# Substitutions in a minibinder against pectinesterase inhibitor 12

Target, pectinesterase inhibitor 12 from Brassicaceae: MKFLVSLVIFSLFLNGFATAQTLIQDSCKKAFAKDPQLSYDFCVNSLTQDPQSKAATTLESLVLASTKTAAAKITNLKGIVAQDLKDQRYQDIVEDLKLCLGFYNDANDDLTTALANIKSRDYQGANINLSAALDVPGNCEDDFKEAKKTSPITNENSILFKTILIPLAFTNML

Starting binder, 71 residues: SKRAAIYKEYRKLLQEIYQIIKSGDPNAKEKAKEYADKKIEEFRKEKGFDSEEELKLLKRMKEKLLKHIDQ

Backbone model:
């Protein structure tokens, strides 16, 4: 009895783990083949560091988990901008930082709607909302470029773009 | 700012053209393109956008909307 139960529990654990690893690698490989703008290494590393993505057993659940990861990135970036707004070094770009904060709030709404779309299997709706969110880091950086100002958040915006591109690319595979 | 206003309008139009496409009308794509053209011109006039830079941003918005319509 104890030996049989241990073998079944061990087998279920290994199968779930192996399935999740294969799903992430296969999904990132297919997404890279369709859009080389998506980095395979970034895709795999980002998803394997996230417990929900590691536990995913379907592409749909992987899209949900990666969309939530993108939302968490926006929350973190809003915190960084809030700190930068208190930094005396950035007094000349306060309005530019506030503009980016507005874009990040819009992206939060877009990602929230995309999550609802995915859960209702409205993948076209999810694509539209993820695409809108994907524009945000570029819109923020373009504002700094037009003002001929140095953005203090260029690296964070680059990471945010790459992070949103993952669930967008996967949604297009559903 | 003009960039923020354009992004808000783009997000609104994305939802509206998606509803047209979702309707199942055999002419939905053509109707969505006509709707987008009309709404972008109305928005341009409402905001008073007429500079070369502003018109370029509106053209980019239109191109993105058309890409979604054509899928």
């Amino acid at each position: 009895m104890k030996f049989l139960v241990s073998l079944v529990i061990f087998s279920l654990f290994l199968n779930g783990f192996a399935t999740a690893q294969t799903l992430i690698q296969d999904s990132c490989k297919k997404a890279f083949a369709k859009d080389p703008q998506l980095s395979y290494d970034f895709c795999v590393n980002s998803l394997t560091q996230d417990p929900q993505s590691k536990a995913a057993t379907t592409l749909e659940s992987l899209v949900l988990a990666s969309t939530k990861t993108a939302a968490a990135k926006i929350t973190n970036l809003k915190g960084i901008v809030a700190q930068d707004l208190k930094d005396q070094r950035y007094q000349d770009i306060v309005e530019d930082l506030k503009l980016c904060l507005g874009f990040y709030n819009d992206a939060n709404d877009d990602l929230t709607t995309a999550l609802a779309n995915i859960k209702s299997r409205d993948y076209q709706g999810a694509n539209i909302n993820l695409s809108a969110a994907l524009d945000v880091p570029g819109n923020c950086e373009d504002d700094f470029k037009e003002a001929k100002k140095t953005s203090p958040i260029t690296n964070e915006n680059s990471i945010l773009f790459k992070t949103i591109l993952i669930p967008l690319a996967f949604t297009n595979m559903l | 700012s003009k960039r923020a206003a354009i992004y808000k309008e783009y997000r609104k139009l994305l939802q509206e053209i998606y509803q047209i496409i979702k309707s199942g009308d055999p002419n939905a794509k053509e109707k969505a393109k006509e709707y987008a053209d009309k709404k972008i011109e109305e928005f341009r006039k409402e905001k008073g956008f007429d500079s070369e830079e502003e018109l370029k941003l509106l053209k980019r918005m239109k191109e993105k909307l058309l890409k979604h319509i054509d899928q």

The site is largely helical and rich in acidic side chains, including Asp106, Asp110, Asp135, Asp142 and Glu146, with nonpolar surface at Phe103, Ile128, Ala132 and Val136. The binder meets it with helices 1 and 3. Below, residues numbered up to 71 are the binder's, and those from 99 onward are the target's.

All structures and outcomes here are model predictions, not experimental measurements. Each variant is made from, and compared with, the current lead, initially the starting binder.

## Tyrosine 7 to serine, arginine 60 to lysine

Tyr7 in helix 1 packs against target Phe103, Asp106, Ala132 and Val136 and hydrogen-bonds to Asp110 and the Ala132 backbone. Arg60 in helix 3 forms a salt bridge with Asp142. In summary, predicted binding moves neither up nor down appreciably, and the lead stays. Ser7 only grazes Phe103 and Asn139, and Lys60 has no steady partner. The contacts do not explain why these losses are tolerated.

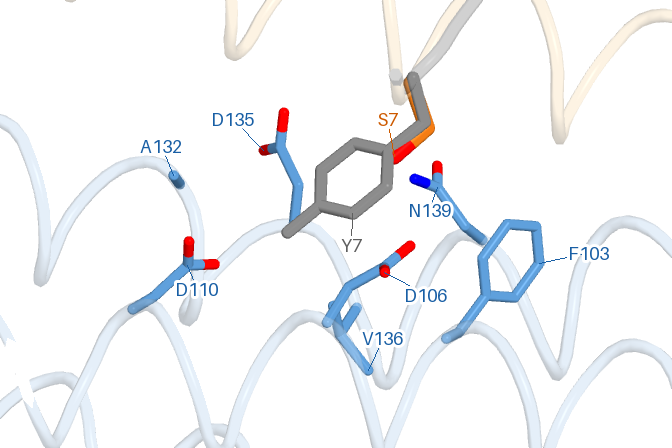
Tyrosine 7 to serine near Phe103, Ala132 and Val136, with the old side chain gray, the new one orange and target residues blue. Only one of the repeated predictions is pictured each time, with dashes for its possible hydrogen bonds; the text counts only contacts that most of the models share.

## Glutamine 15 to asparagine, glutamate 53 to lysine, methionine 61 to tyrosine

Gln15 hydrogen-bonds to target Asn129. In helix 3, Glu53 lies near the like-charged Glu146, and Met61 makes no lasting contact. For predicted binding, the combination is beneficial, and it becomes the current lead. Asn15 loses its partner, but Lys53 forms a salt bridge with Glu146, Tyr61 hydrogen-bonds to Asn139, and Tyr18 gains a bond to the Gly125 backbone. Turning repulsion into attraction plausibly helps, although no substitution is isolated.

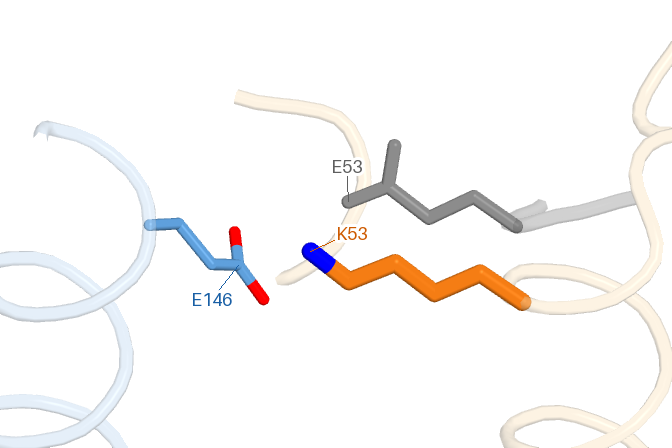
Glutamate 53 to lysine beside target Glu146.

## Tyrosine 7 to serine

In the new lead, Tyr7 rests on target Phe103 and Val136 and bonds to the Ala132 backbone. When serine is introduced alone, the prediction is severe impairment, and the variant is dropped. Ser7 scarcely reaches Phe103 and Asn139; Tyr10 now packs on Ala132, while Tyr18 loses its Gly125 bond. Serine is probably too short to fill this space, a shortfall that the first variant tolerates in a different background.

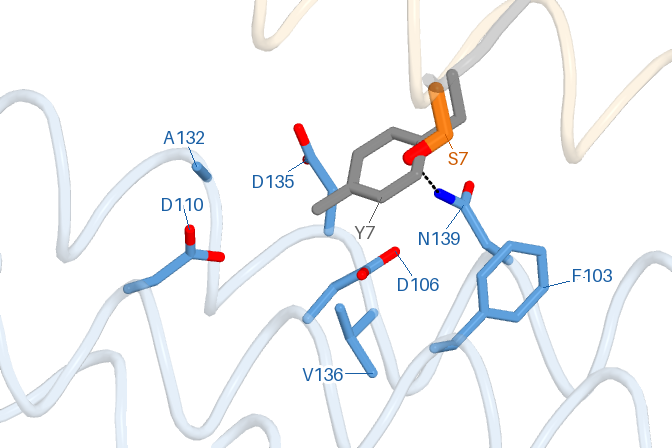
Tyrosine 7 to serine among target Phe103, Asp106, Ala132 and Val136.

## Glutamine 71 to phenylalanine

Gln71, the binder's last residue, lightly touches target Asn127 and Asn172. In the phenylalanine variant, the modelled hold on the target is weaker, so glutamine stays. Phe71 only brushes Gln124, and the bond from Tyr18 to Gly125 disappears. The ring seems to find little to bury itself against at this polar edge.

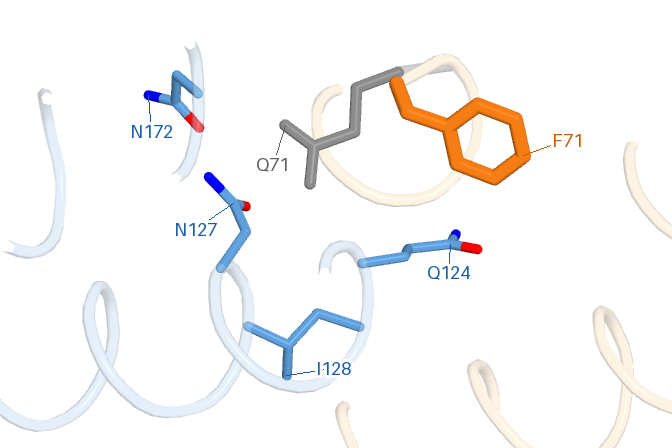
Glutamine 71 to phenylalanine near target Gln124, Asn127 and Asn172.

## Arginine 3 to methionine, tyrosine 7 to aspartate

Arg3 in helix 1 forms salt bridges with target Asp142 and Glu146, while Tyr7 covers Phe103 and Val136. This variant is predicted to be a far weaker binder than the current lead and is discarded. Met3 packs on Asn139 but cannot pair with acids. Asp7 contacts Phe103 and bonds to Asn139, yet sits near the like-charged Asp106, whose salt bridge with Arg11 is lost. Both substitutions make the binder more negative, which likely suits this acidic surface poorly.

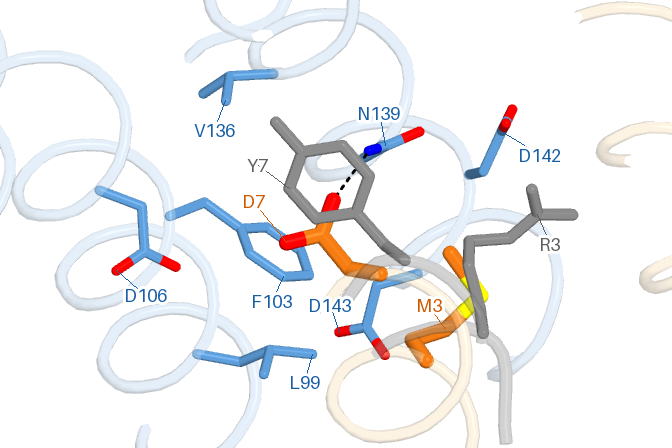
Arginine 3 to methionine and tyrosine 7 to aspartate, with target Phe103, Asp106, Asn139 and Asp142.

## Alanine 4 to glycine

Ala4 in helix 1 sits against target Phe103. The computed call for glycine is worse, and it is not kept. Gly4 barely meets Leu99, Arg3 loses its Glu146 salt bridge, and Tyr7 loses its Ala132 bond. New contacts from Tyr10, Leu14 and Lys22 do not compensate. Removing the methyl group probably costs both packing and helix stability.

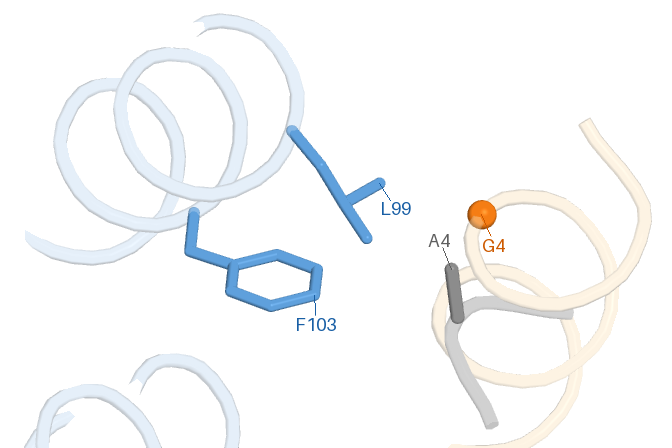
Alanine 4 to glycine beside target Leu99 and Phe103.

## Lysine 8 to tyrosine, histidine 68 to phenylalanine

Lys8 in helix 1 pairs with target Asp106, and His68 in helix 3 hydrogen-bonds to Ser131. Taken together, the substitutions send predicted binding sharply downward, leaving the lead in place. Tyr8 packs on Phe103 and bonds to Asp106, and Phe68 lies against Gln124 and Ile128. However, neither position 8 nor Arg11 now forms a salt bridge with Asp106, and Tyr18 loses its Gly125 bond. The added packing may not repay leaving Asp106 without a positive partner.

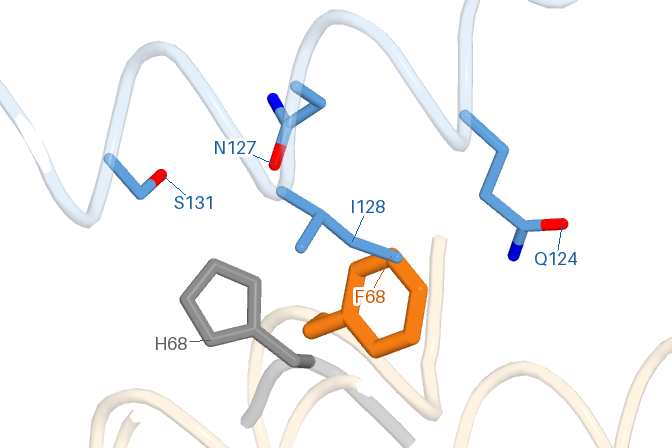
Histidine 68 to phenylalanine near target Gln124, Ile128 and Ser131.

## Tyrosine 10 to alanine

Tyr10 in helix 1 makes only glancing contact with target Asp135. As far as modelled binding goes, alanine is highly detrimental, and tyrosine is retained. Ala10 has no steady contact, but so small a loss does not explain the result. The ring may instead support the binder's own fold.

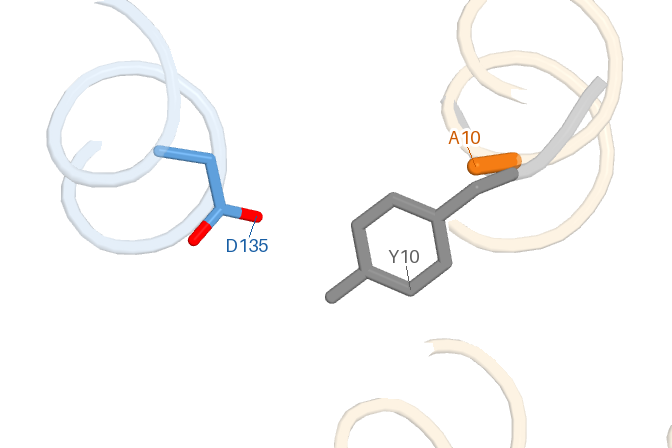
Tyrosine 10 to alanine beside target Asp135.

## Lysine 8 to glutamine, histidine 68 to tyrosine

Lys8 again starts paired with target Asp106, and His68 bonded to Ser131. With both replaced, the predicted verdict is essentially no change, and the lead stands. Gln8 hydrogen-bonds to Asp106, and Tyr68 packs on Ile128. Tyr18 loses its Gly125 bond here too, so that bond seems dispensable. Unlike the earlier pair at these positions, this one spares the salt bridge between Arg11 and Asp106, which may account for the difference.

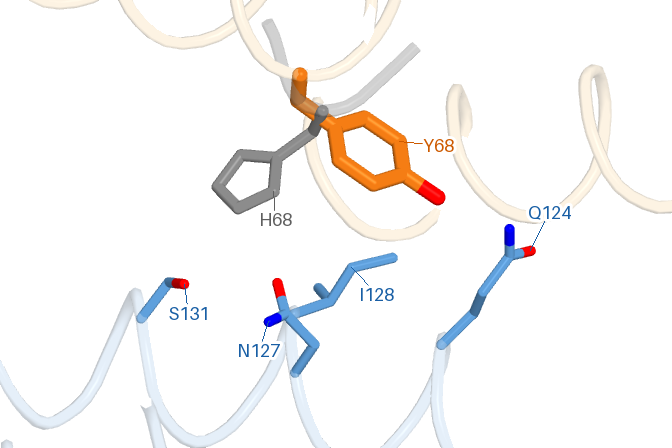
Histidine 68 to tyrosine near target Ile128 and Ser131.

## Arginine 3 to phenylalanine, arginine 11 to lysine

Arg3 pairs with target Asp142 and Glu146. Arg11, farther along helix 1, pairs with Asp106 and Asp110 and bonds to the Asp106 backbone. In this variant the predicted hold is far weaker, and neither substitution is kept. No reliable binding arrangement emerges, so new contacts cannot be assigned. Phenylalanine removes a charge and lysine offers fewer hydrogen-bond donors than arginine; either could contribute.

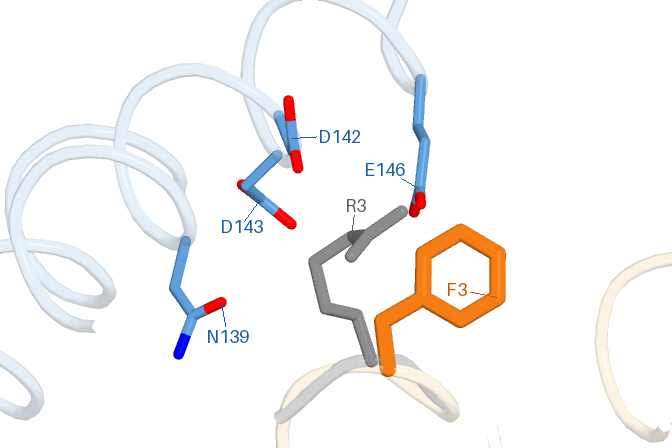
Arginine 3 to phenylalanine, laid onto the earlier design's pose, near target Asp142, Asp143 and Glu146.

## Arginine 60 to lysine

In the current lead, Arg60 has no persistent contact with the target. The lysine variant is predicted to be a stronger binder and becomes the new lead. Lys60 has no persistent contact either, but Arg3 gains a salt bridge with target Asp143. The benefit may be indirect, and the contacts at position 60 do not explain it.

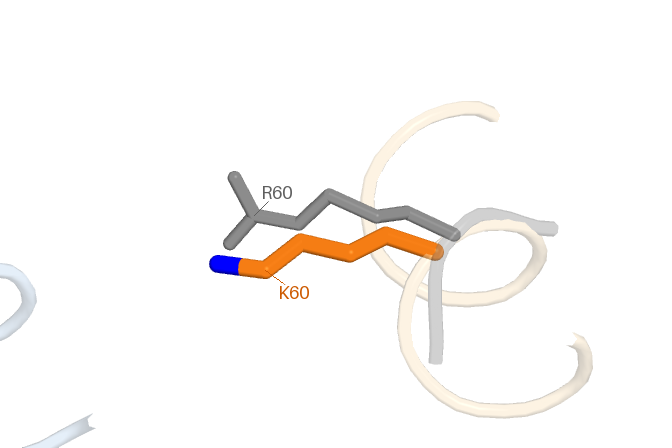
Arginine 60 to lysine, with no target residue close enough to be drawn.

## Tyrosine 7 to serine, with Lys60 present

Tyr7 still packs on target Phe103 and Val136 and bonds to the Ala132 backbone. The computed call for serine is far worse, and tyrosine stays. Ser7 just skims Phe103 and Asn139, Arg3 loses Asp143, and Arg11 gains packing on Ala132 but loses its Asp106 backbone bond. Lys60 therefore does not rescue serine. The first variant's tolerance apparently depends on the original residues at 15, 53 or 61.

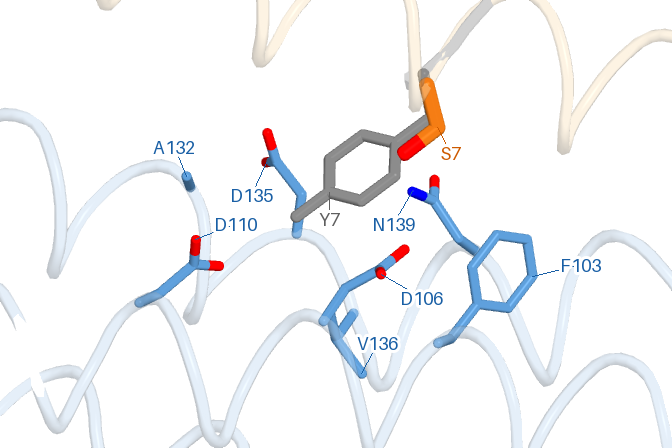
Tyrosine 7 to serine, with target Phe103, Ala132, Val136 and Asn139.

## Serine 1 to isoleucine, tyrosine 7 to methionine

Ser1, at the binder's N-terminus, touches target Leu99, and Tyr7 spans Phe103, Ala132 and Val136. Overall, the predicted direction for binding is downward, and the pair is set aside. Ile1 makes no stable contact. Met7 packs on Phe103 and Asn139 but lacks the Ala132 bond, which Arg11 takes up while losing its Asp106 backbone bond. Ala4 also loses Phe103, and Arg3 loses Asp143. A flexible chain may replace the ring imperfectly, though isoleucine could share responsibility.

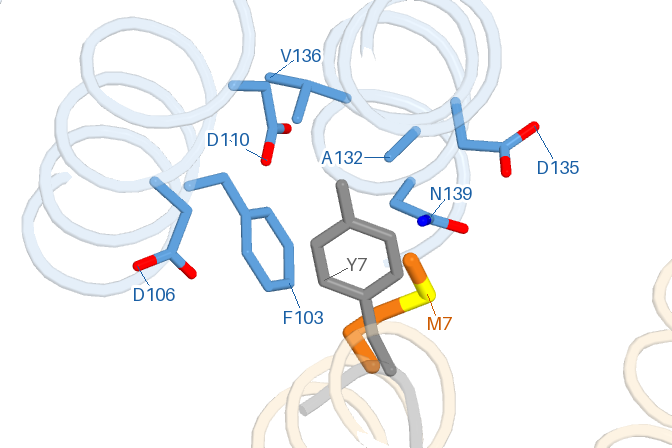
Tyrosine 7 to methionine near target Phe103, Val136 and Asn139.

## Arginine 3 to asparagine

Arg3 now forms salt bridges with target Asp142, Asp143 and Glu146 and packs on Phe103 and Asn139. For expected binding, asparagine is detrimental, so the lead is unchanged. Asn3 offers only a hydrogen bond to Asp143. This acidic cluster appears to favor a long, positively charged partner.

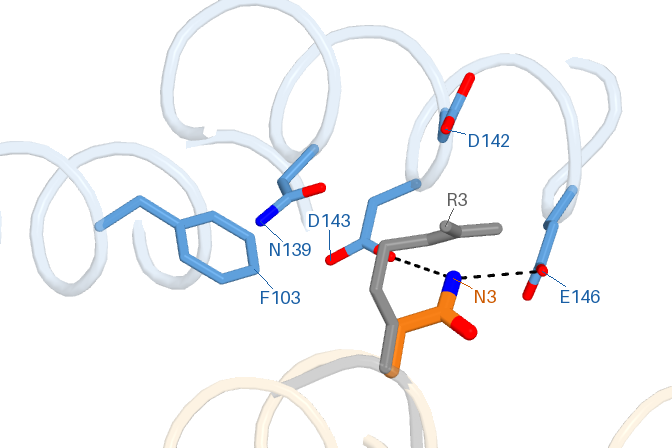
Arginine 3 to asparagine facing target Asp142, Asp143 and Glu146.

## Tyrosine 7 to tryptophan, lysine 22 to glutamate, lysine 64 to arginine

Tyr7 lies on target Phe103 and Val136, Lys22 in helix 1 brushes Asp122, and Lys64 in helix 3 pairs with Asp135. Introducing all three substitutions brings a large predicted impairment, and none is carried forward. The complex cannot be modelled with confidence. Tryptophan may crowd the interface and glutamate may repel Asp122, but the individual effects cannot be separated.

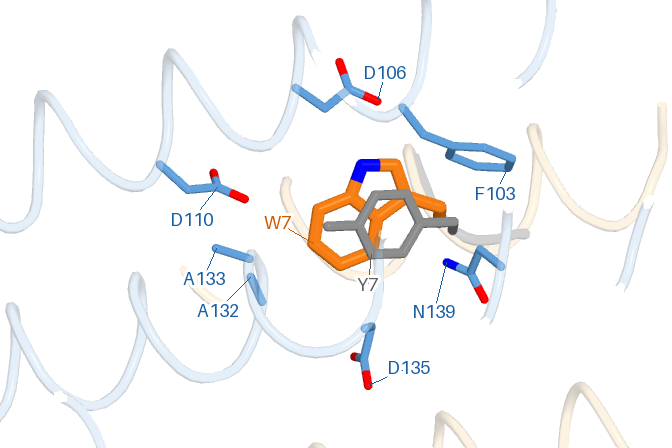
Tyrosine 7 to tryptophan, laid onto the earlier design's pose, near target Phe103, Asp106 and Ala132.

## Arginine 3 to lysine, alanine 4 to leucine

Arg3 engages target Asp142, Asp143 and Glu146, while Ala4 rests on Phe103. In this variant the modelled hold is stronger, and it becomes the current lead. Lys3 keeps salt bridges with Asp143 and Glu146 and packs on Leu99. Leu4 covers Gly102 as well as Phe103, and Lys8 gains packing on Asp106, although Ser1, His68 and Gln71 lose contacts. Leucine plausibly fills the room beside the target's glycine while lysine preserves the charge, but neither is tested alone.

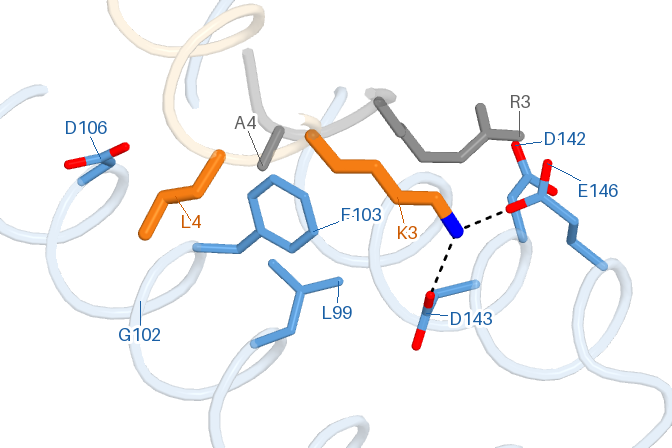
Arginine 3 to lysine and alanine 4 to leucine, with target Leu99, Gly102, Phe103, Asp143 and Glu146.

## Leucine 4 to alanine, tyrosine 7 to asparagine

Leu4 covers target Gly102 and Phe103. Tyr7 packs on Phe103, Asp106, Asp135 and Val136 and bonds to the Ala132 backbone. The variant is expected to bind far more weakly than the current lead and is not adopted. Ala4 only grazes Leu99, and Asn7 touches Phe103 and bonds to Asp106. That aspartate loses its Lys8 packing and Arg11 salt bridge. Shrinking both side chains probably leaves the nonpolar patch poorly covered.

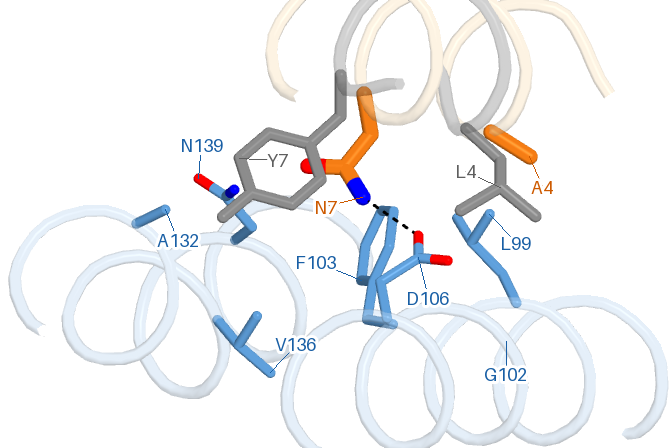
Leucine 4 to alanine and tyrosine 7 to asparagine around target Gly102, Phe103, Asp106 and Val136.

## Phenylalanine 49 to isoleucine, serine 51 to glutamate

Phe49 and Ser51 lie in a binder loop and make no regular contact with the target. The predicted call is worse, and the lead is retained. Neither new residue engages the target, so the contacts offer no explanation. Altered internal packing or the added negative charge could be responsible.

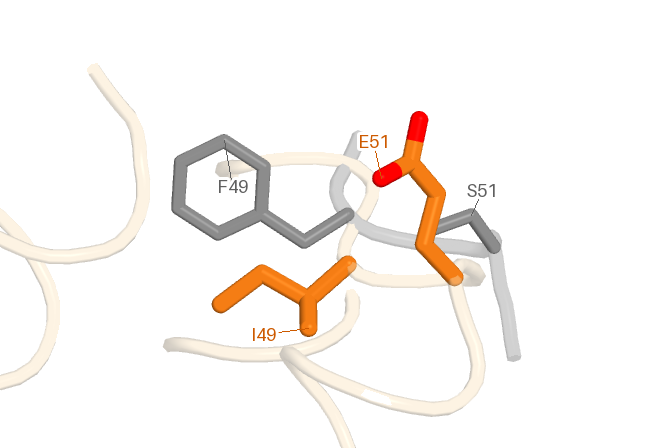
Phenylalanine 49 to isoleucine and serine 51 to glutamate, with no target residue close enough to be drawn.

## The final design and what the target favors

The best design overall carries Lys3, Leu4, Asn15, Lys53, Lys60 and Tyr61. It is predicted to bind far better than the starting binder, with a confidently modelled interface.

Final sequence: SKKLAIYKEYRKLLNEIYQIIKSGDPNAKEKAKEYADKKIEEFRKEKGFDSEKELKLLKKYKEKLLKHIDQ

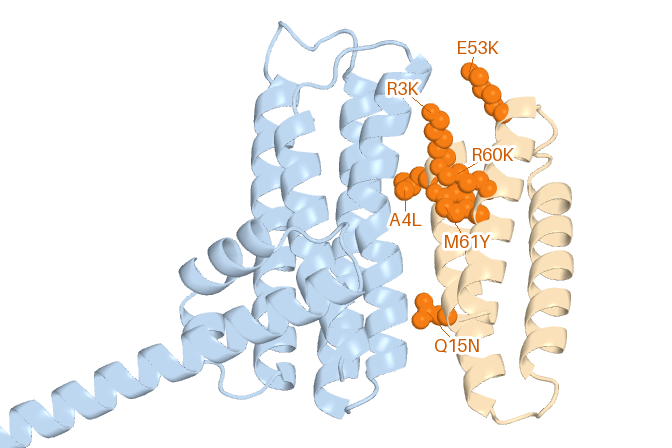
The final complex, with the target pale blue, the binder pale orange and side chains that differ from the start as orange spheres.

The predictions favor a nonpolar center surrounded by positive charge. Binder Leu4 and Tyr7 cover the target around Gly102, Phe103 and Val136, with tyrosine also bonding to the Ala132 backbone. No variant replacing that tyrosine improves on its lead. Around them, long basic side chains meet the target's acids: Lys3 with Asp143 and Glu146, Arg11 with Asp106 and Asp110, Lys8 with Asp106, Lys22 with Asp122, Lys53 against Glu146, Lys64 with Asp135 and, in the final model, Lys60 with Asp142. Leu14 and Tyr18 pack on Ile128, and Tyr61 bonds to Asn139, although their individual contributions are untested.

The predictions disfavor glycine at position 4, small side chains at 7, loss of charge at 3, phenylalanine at 71, and combinations that place acids opposite the target's own. They also favor keeping Tyr10 and the loop containing Phe49 and Ser51, despite how little these touch the target.